# Mutating a minibinder against a Nonlabens phosphatase I domain protein

The target is a phosphotyrosine protein phosphatase I domain-containing protein from Nonlabens.

Target sequence: MKSQNRNGVPVVPKSLLVITSSASQIAYDDILRWCEQLKIDDKNLTVLNQVTDKKKFHEMDGIPFDEKSIKWNATVVDEQLVEALEKKHDLQILLIKDPDELATFVTIKAQAALKVAINDAREELYDLSINVSSNDKDVFVKEIAKYIKILTR

Starting binder: GEEELLSPEVPAYVLALAAAADEAEEEGEEFDLDRPLNRIRAPRSKRSKNLAETVERNIEALEEQGGPKAEEIARALRIVLRALRAR

Predicted complex (target, then binder):
Amino acid sequence: MKSQNRNGVPVVPKSLLVITSSASQIAYDDILRWCEQLKIDDKNLTVLNQVTDKKKFHEMDGIPFDEKSIKWNATVVDEQLVEALEKKHDLQILLIKDPDELATFVTIKAQAALKVAINDAREELYDLSINVSSNDKDVFVKEIAKYIKILTR
Amino acid sequence: GEEELLSPEVPAYVLALAAAADEAEEEGEEFDLDRPLNRIRAPRSKRSKNLAETVERNIEALEEQGGPKAEEIARALRIVLRALRAR
């Protein structure tokens, strides 16, 4: 019997979507360590990075998005973003503690079997929230991996 | 994917509790239930009114399903259930 909230988690997650922002203390290399710990090939990693101005984002760390990525009628117009949102991921992690309307929209549109958030804001954004108040990113990464590890063995 | 989901009826929150108990076992440490209860949350609409009953039902479902992964999760959940009942 199928539930309404993406009732399942793949036996072993093979892909990871991370939704983050330029304000995050978690660097791209930290996310790569998650892939290593979860035994997810980094070719199956997608990172959506909310930025202030997409045209000023020239780094190679993920797919930038800003207000111009989406039309007033909620149509996504950025080709890379469209492709990322149409892909079905096994695991999603939202790293934005207090997402604004744009980040919320992107998070809801993204498709994943298991959605994990670092906040307890809106229930439609996650299946599981992990509230780690420490700014120690090693603790943060370890705590997230800890609570989903049984799914990856 | 093309494979069936392991346990489509087991909530992510319950699986996370199992993961915490399993981690304590691997580390040779006593499982501290208060830690995951303070760290993880389910969406408000999916929070159990009686967590011990929810865990117990999921153990029964997993044992009925069978297989090495289901048995692994059920074993971890028995640690969680024991801790819940000791409160």

All structures and binding changes here come from computational prediction, and none is measured in the lab.

## A18M/K69E

The first mutant is A18M/K69E, and its predicted affinity falls far below that of the starting design, which remains the reference, our best design so far. Binder A18, in helix 1, only grazes target I150, while binder K69, in helix 4, hydrogen-bonds to the backbone of target I150 and R153. Glutamate cannot donate hydrogen bonds as lysine does, which may matter. However, the mutant cannot be placed on the target with confidence, and neither mutation can be blamed alone.

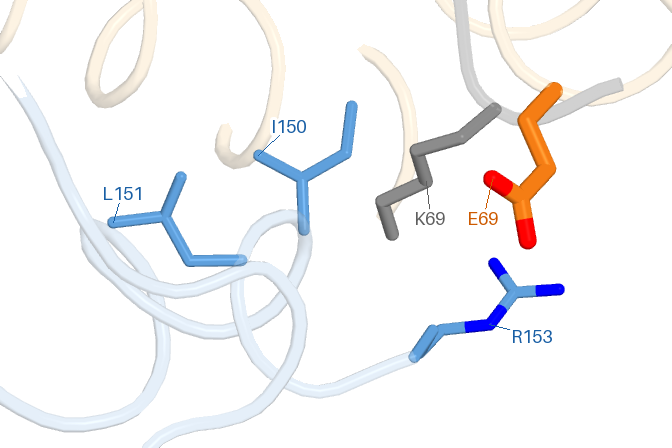
K69E laid onto the earlier pose near target I150, L151 and R153, with the old side chain gray, the new one orange and target residues blue. Here and below, any dashes link polar atoms that lie close in one sampled model; some don't hold up in repeat predictions, and the text doesn't count them.

## P36Y

Relative to the reference, P36Y is predicted to favor complex formation. The proline, in binder helix 2, scarcely reaches target Y147. The tyrosine packs against target E143 and hydrogen-bonds to both E143 and K146, so the gain plausibly comes from a long side chain whose hydroxyl can reach charged partners. The pose also shifts, bringing binder L15 onto target Y147 and taking binder Y13 and I40 off target L128. This mutant becomes the reference.

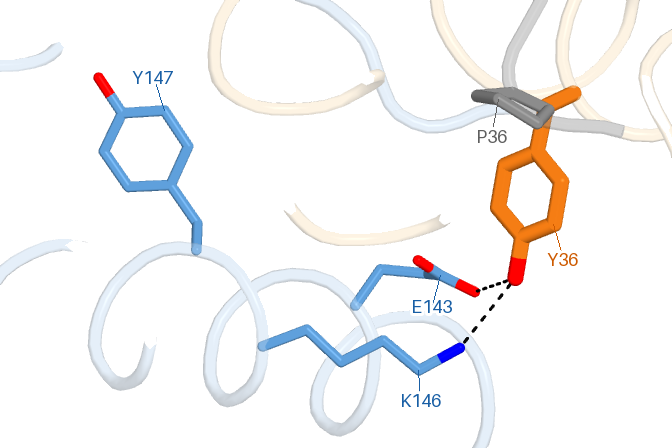
P36Y beside target E143, K146 and Y147.

## A12V

According to the structural model, A12V greatly decreases binding. Binder A12, in helix 1, lightly touches target L114, D127, L128 and Y147. Valine packs on L128, but the pose moves and binder L15, A19 and E23 lose packing against target Y147 or K146. Its branched side chain may disturb how the helix sits, so that a local gain costs contacts farther along. We keep A12.

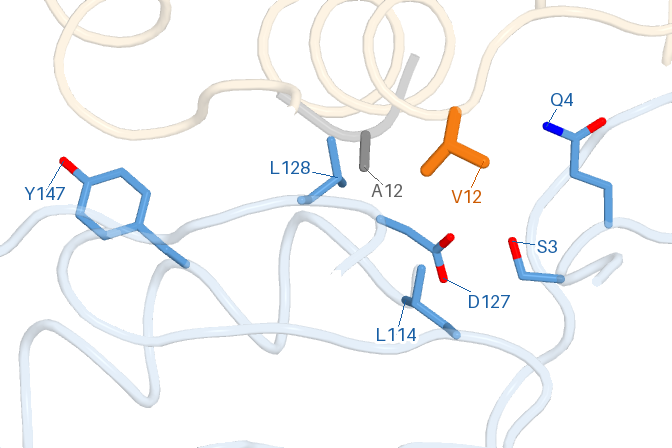
A12V among target L114, D127, L128 and Y147.

## E4R/A19W

E4R/A19W makes the design a poorer predicted binder than the reference. Binder position 4, in the N-terminal loop, goes from no stable contact to brushing target N7 and G8. In helix 1, A19 packs on target K146 and I150; tryptophan keeps I150 but trades K146 for R153. The pose shifts, and binder E26 loses its salt bridge to target K149. The large ring is a plausible cause, though it is not tested alone. Both mutations are dropped.

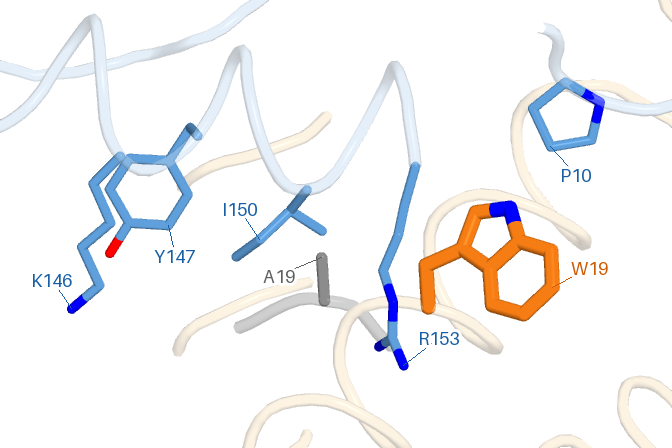
A19W near target K146, I150 and R153.

## E9F/A42I

With E9F/A42I, computed affinity worsens sharply. Both positions lie in binder loops. E9 skims target N7, whereas phenylalanine packs on target G8; isoleucine at 42 adds a faint touch of target L128 to alanine's light contact with Y126 and D127. Elsewhere, binder Y36 loses its hold on target E143. The added hydrophobic bulk finds little to cover, but the contacts do not show which mutation is costly. Neither is kept.

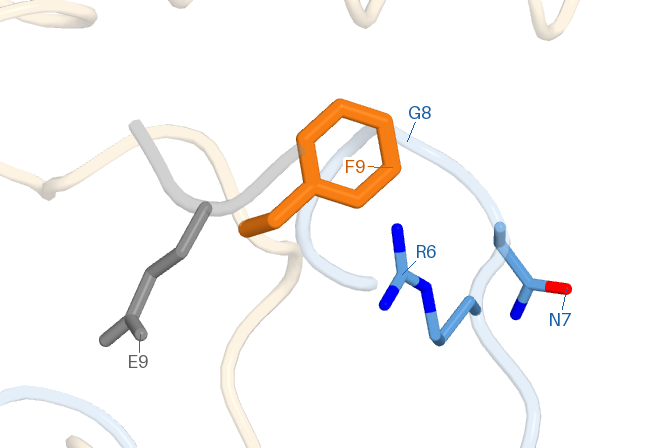
E9F near target R6, N7 and G8.

## R39H

R39H is predicted to strongly disfavor complex formation. Binder R39, in helix 2, makes a backbone-to-backbone hydrogen bond with target N131 and a salt bridge with target E143. Histidine preserves the backbone bond and packs on target V132 and E143, but the salt bridge disappears. Since histidine is shorter and mostly uncharged at neutral pH, this single mutation suggests that the site needs arginine's reach and positive charge. R39 stays.

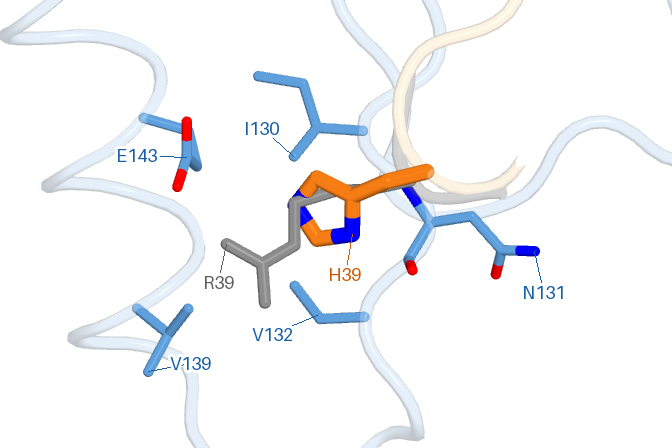
R39H beside target N131, V132 and E143.

## P8V/I40Y

In the model, P8V/I40Y increases binding. Binder I40, in the loop after helix 2, makes only glancing contact with target S129 and E143. Tyrosine packs on target I130 and E143 and hydrogen-bonds to E143, a partner that binder Y36 now gives up. A ring tipped with a hydroxyl suits this mix of nonpolar and charged surface.

Binder P8 has no steady partner, and valine only brushes target V9 and P10. Its neighbors engage, however: binder E9 packs on target G8, and binder V10 forms a backbone hydrogen bond with G8 and packs on target P10. Removing proline may free the loop to settle there. The credit cannot be divided, and both mutations enter the new reference.

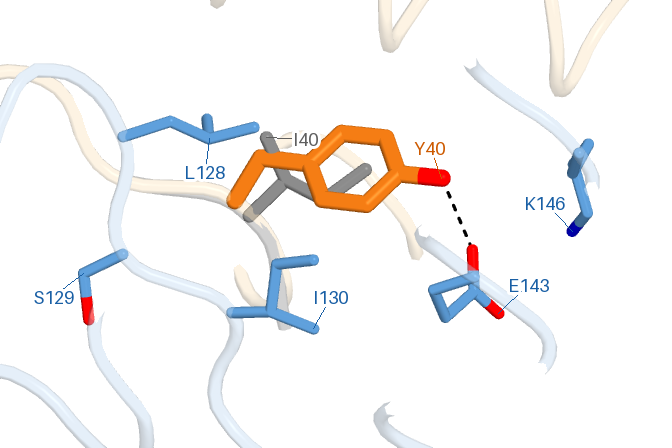
I40Y with target S129, I130 and E143.

## A12G/A20V

Relative to this reference, A12G/A20V yields a much poorer binder in the prediction. Binder A12 now packs on target Y147, and glycine leaves only slight contact with Y147 and L128. Glycine also tends to destabilize helices. Farther along helix 1, valine at 20 grazes target E143 as well as the K146 that alanine touches, and binder Y36 loses its hydrogen bond to K146. Either change could be responsible, and both are discarded.

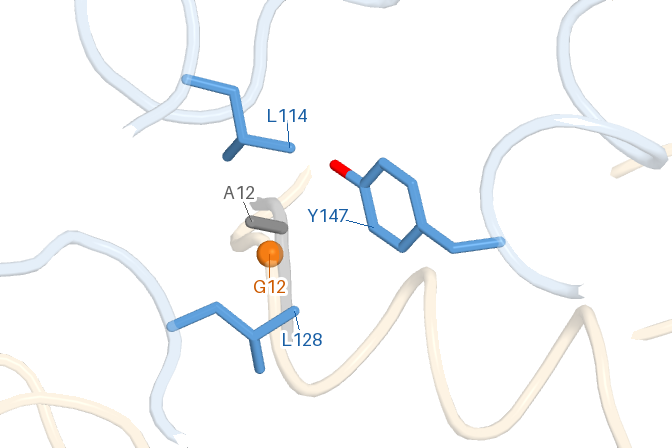
A12G near target L114, L128 and Y147.

## V10E/A19G

For V10E/A19G, predicted affinity declines. Glutamate at binder position 10 loses valine's backbone bond to target G8 and its packing on target P10, a nonpolar ring that offers little to a charged group. Glycine at 19 reduces alanine's packing on target K146 and I150 to a light touch. Each mutation removes contacts, so both may contribute. The reference stands.

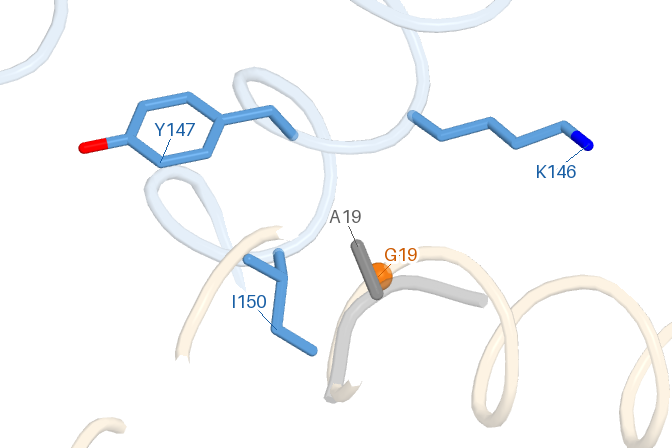
A19G facing target K146, Y147 and I150.

## E9R/A12L

The prediction suggests that E9R/A12L disfavors complex formation. Arginine at binder position 9 packs on target G8 and V9, as glutamate does. Leucine at 12 extends alanine's packing on target Y147 to L114, D127 and L128, yet binder V10 lets go of target G8 and P10, and binder L15 leaves target I150. As with valine, more bulk at 12 may come at the expense of its neighbors, although E9R confounds the comparison. Neither is carried forward.

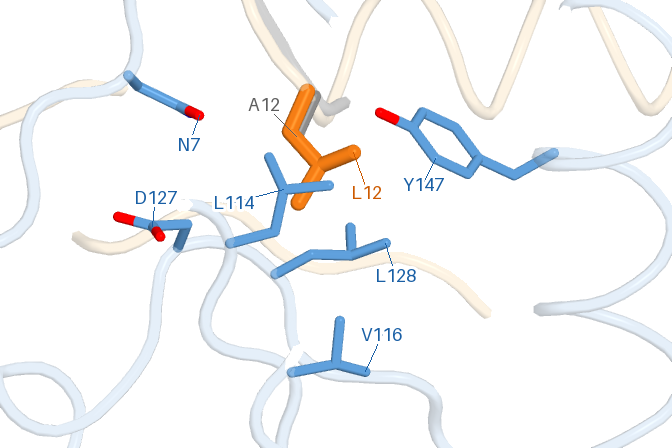
A12L among target L114, D127, L128 and Y147.

## E23Y/K69E

According to the model, E23Y/K69E weakens binding. Binder E23, in helix 1, packs against target K146 and forms a salt bridge with it; tyrosine gives up both and packs on target I150. Binder K69 rests on target L151, whereas glutamate finds no stable partner. The pose shifts and the binder's N-terminal loop loses contacts with target G8 and P10. The missing charge pair is one likely cost among several, and we keep the reference.

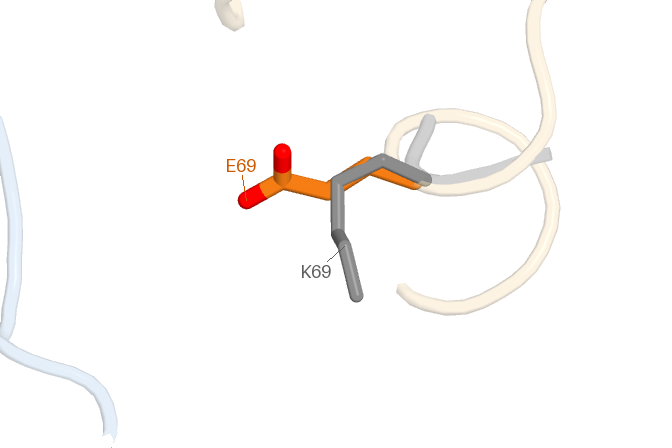
K69E with the old binder laid onto the new pose, and no target residue close enough to be drawn.

## A19M

A19M makes the design a far poorer predicted binder. Methionine keeps alanine's packing on target K146 but exchanges I150 for Y147. Meanwhile binder A12 loses Y147, V10 loses target P10, and Y36 loses its hydrogen bond to K146. With no second mutation involved, the loss belongs to position 19, where a long side chain probably disrupts the close fit of the two helices. A19 is retained.

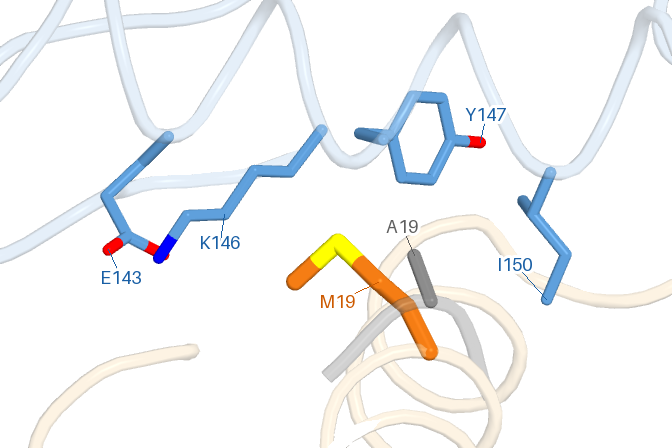
A19M against target K146, Y147 and I150.

## A16Y

On introducing A16Y, modelled affinity worsens. Binder A16, in helix 1, packs on target L128. Tyrosine keeps that contact and reaches target I130 and Y147, while binder A12 loses its packing on Y147. The ring may compete for space that the helix already uses well, a reminder that a side chain can touch more of the target without helping. We stay with alanine.

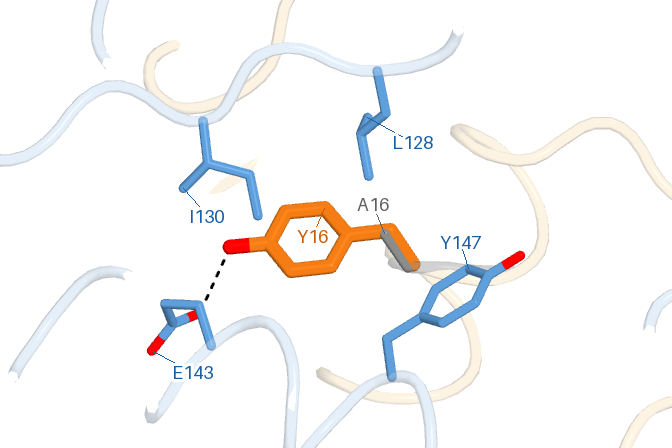
A16Y with target L128, I130 and Y147.

## A20Y/K69M

A20Y/K69M is expected to disfavor complex formation strongly. Tyrosine at binder position 20 swaps alanine's faint contact with target K146 for an equally faint one with E143. Methionine at 69 packs on target L151, just as lysine does. The losses appear elsewhere: binder A12 leaves target Y147, D22 leaves I150, and Y36 no longer bonds to K146. The local contacts explain little, and the pair is set aside.

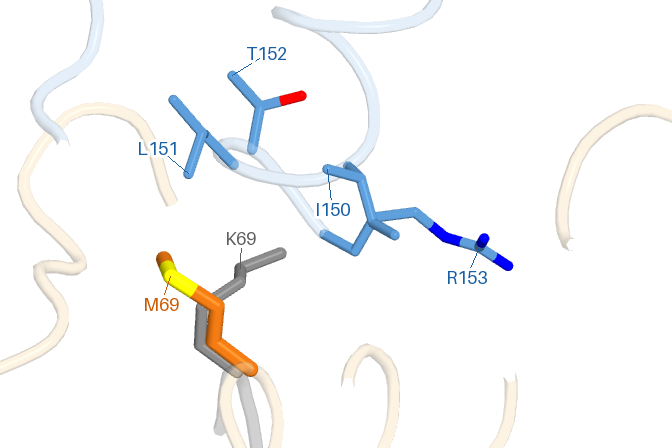
K69M near target I150, L151 and R153.

## E9V

In the structural model, E9V greatly reduces binding. Binder E9 packs on target G8 and V9, but valine merely brushes target N7. The pose shifts, binder L6 and V10 come off target P10, and V10 loses its backbone bond to G8. Position 9 seems to help seat the whole loop. Glutamate has no salt bridge here, and arginine makes similar contacts, so side-chain shape may matter more than charge. E9 stays.

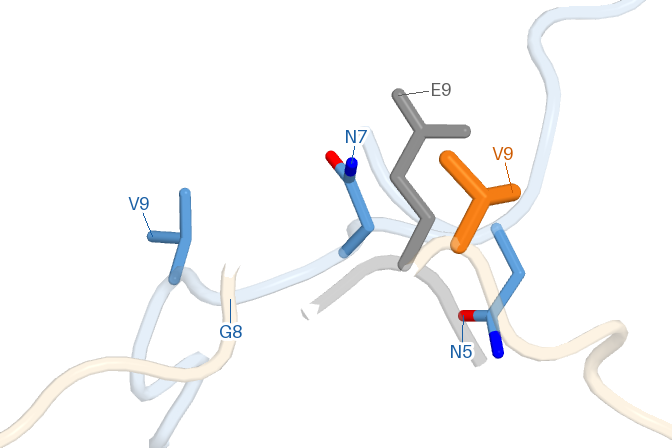
E9V near target N7, G8 and V9.

## A20W/E72Q

Compared with the reference, A20W/E72Q gives a much weaker predicted binder. Tryptophan at binder position 20, like alanine, hardly touches target K146. In helix 4, glutamine at 72 turns glutamate's packing on target R153 into light contact with I150 and R153, and binder V10 loses target P10. These changes seem small for so large a drop. Valine, tyrosine and tryptophan at 20 all accompany large losses, though always alongside another mutation. Both changes are dropped.

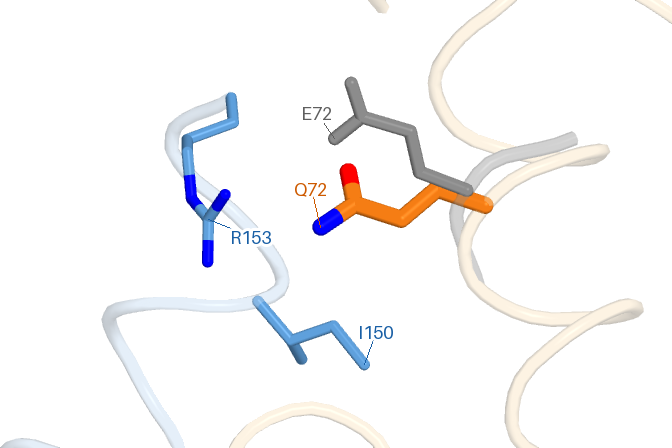
E72Q beside target I150 and R153.

## A19L

With A19L, predicted affinity drops steeply. Leucine retains alanine's packing on target K146 and I150 and adds Y147, but binder L15 and D22 lose I150, and V10 loses target P10. Together with the methionine, tryptophan and glycine mutants, this suggests that a methyl group is about the size this position can use: enough to pack without displacing its neighbors. The reference is unchanged.

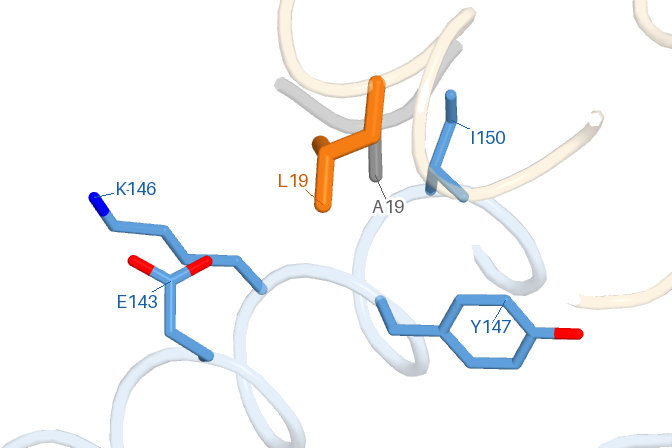
A19L against target K146, Y147 and I150.

## E26S/R41K

E26S/R41K seems to leave predicted complex formation about the same. Serine at binder position 26, in helix 1, gives up glutamate's salt bridges to target K149 and R153. Lysine at loop position 41 preserves arginine's packing and salt bridge with target D120 and its backbone bond with target S129. The E26 bridges may therefore be dispensable, perhaps because water competes for them, unless the two mutations offset each other. With no clear gain, neither is adopted.

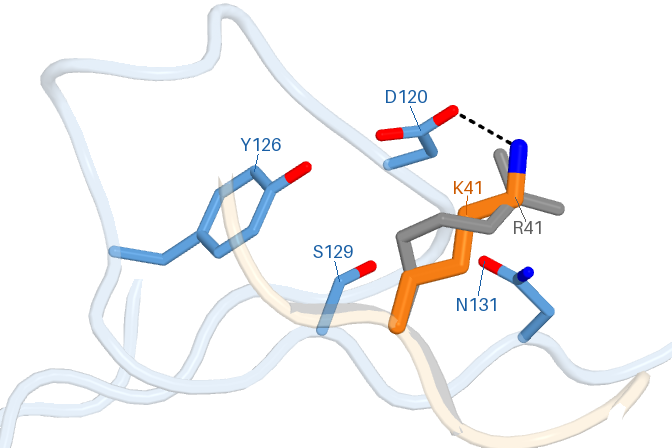
R41K with target D120, Y126, S129 and N131.

## E72S/I73L

According to the model, E72S/I73L leaves binding essentially unaffected. Serine at binder position 72 only grazes target R153, where glutamate packs, and leucine at 73 takes over isoleucine's packing on target I150. Binder K69 loses target L151, while A16 gains target Y147. This part of helix 4 appears tolerant, and the result casts some suspicion on A20W in the earlier A20W/E72Q pair. We keep the reference.

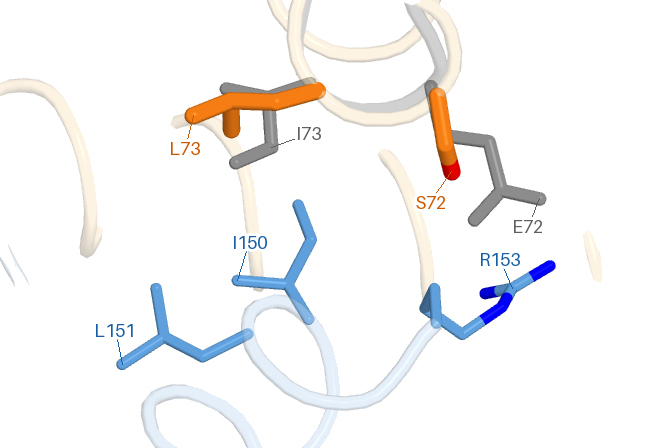
E72S/I73L near target I150, L151 and R153.

## The resulting design and what the target wants

The best design overall is P8V/P36Y/I40Y. It is predicted to bind far better than the starting design, and its interface is modelled with confidence.

Final sequence: GEEELLSVEVPAYVLALAAAADEAEEEGEEFDLDRYLNRYRAPRSKRSKNLAETVERNIEALEEQGGPKAEEIARALRIVLRALRAR

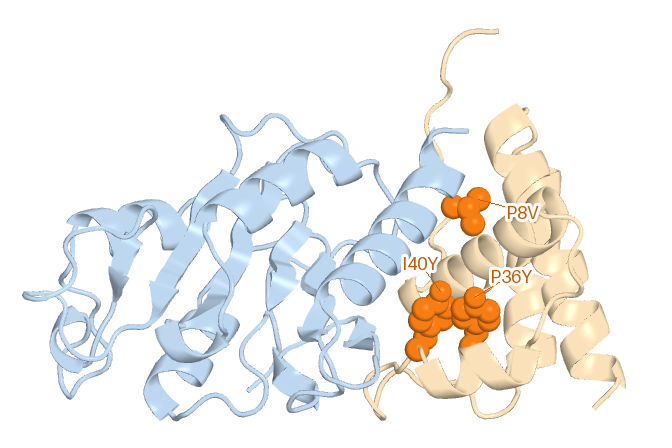
The whole final complex, with the target pale blue, the binder pale orange and side chains that differ from the start as orange spheres.

The predictions favor a binder helix that lies close against target L128, K146, Y147 and I150, with alanine at binder positions 12, 16 and 19. Binder L15 supplies larger hydrophobic contacts with target P10, Y147, I150 and L151. Enlarging any of those alanines is disfavored even when it adds contacts. Paired mutants also caution against glycine at 12 or 19 and against bulk at 20.

Around target E143 and K146, the predictions favor long side chains with polar ends: arginine at binder position 39 for its salt bridge, tyrosine at 36, and tyrosine at 40, which arrives together with V8. Binder E23 also pairs with target K146. In the adjoining loop, either arginine or lysine at 41 can meet target D120, while binder P43 and R44 contact target E123 but remain untested.

Along target G8, V9 and P10, the favored binder loop carries V8, E9 and V10, and valine at 9 is to be avoided. Binder positions 26 and 72 appear to accept serine, and 73 either isoleucine or leucine. K69 is best left in place, although its replacements are never tested alone.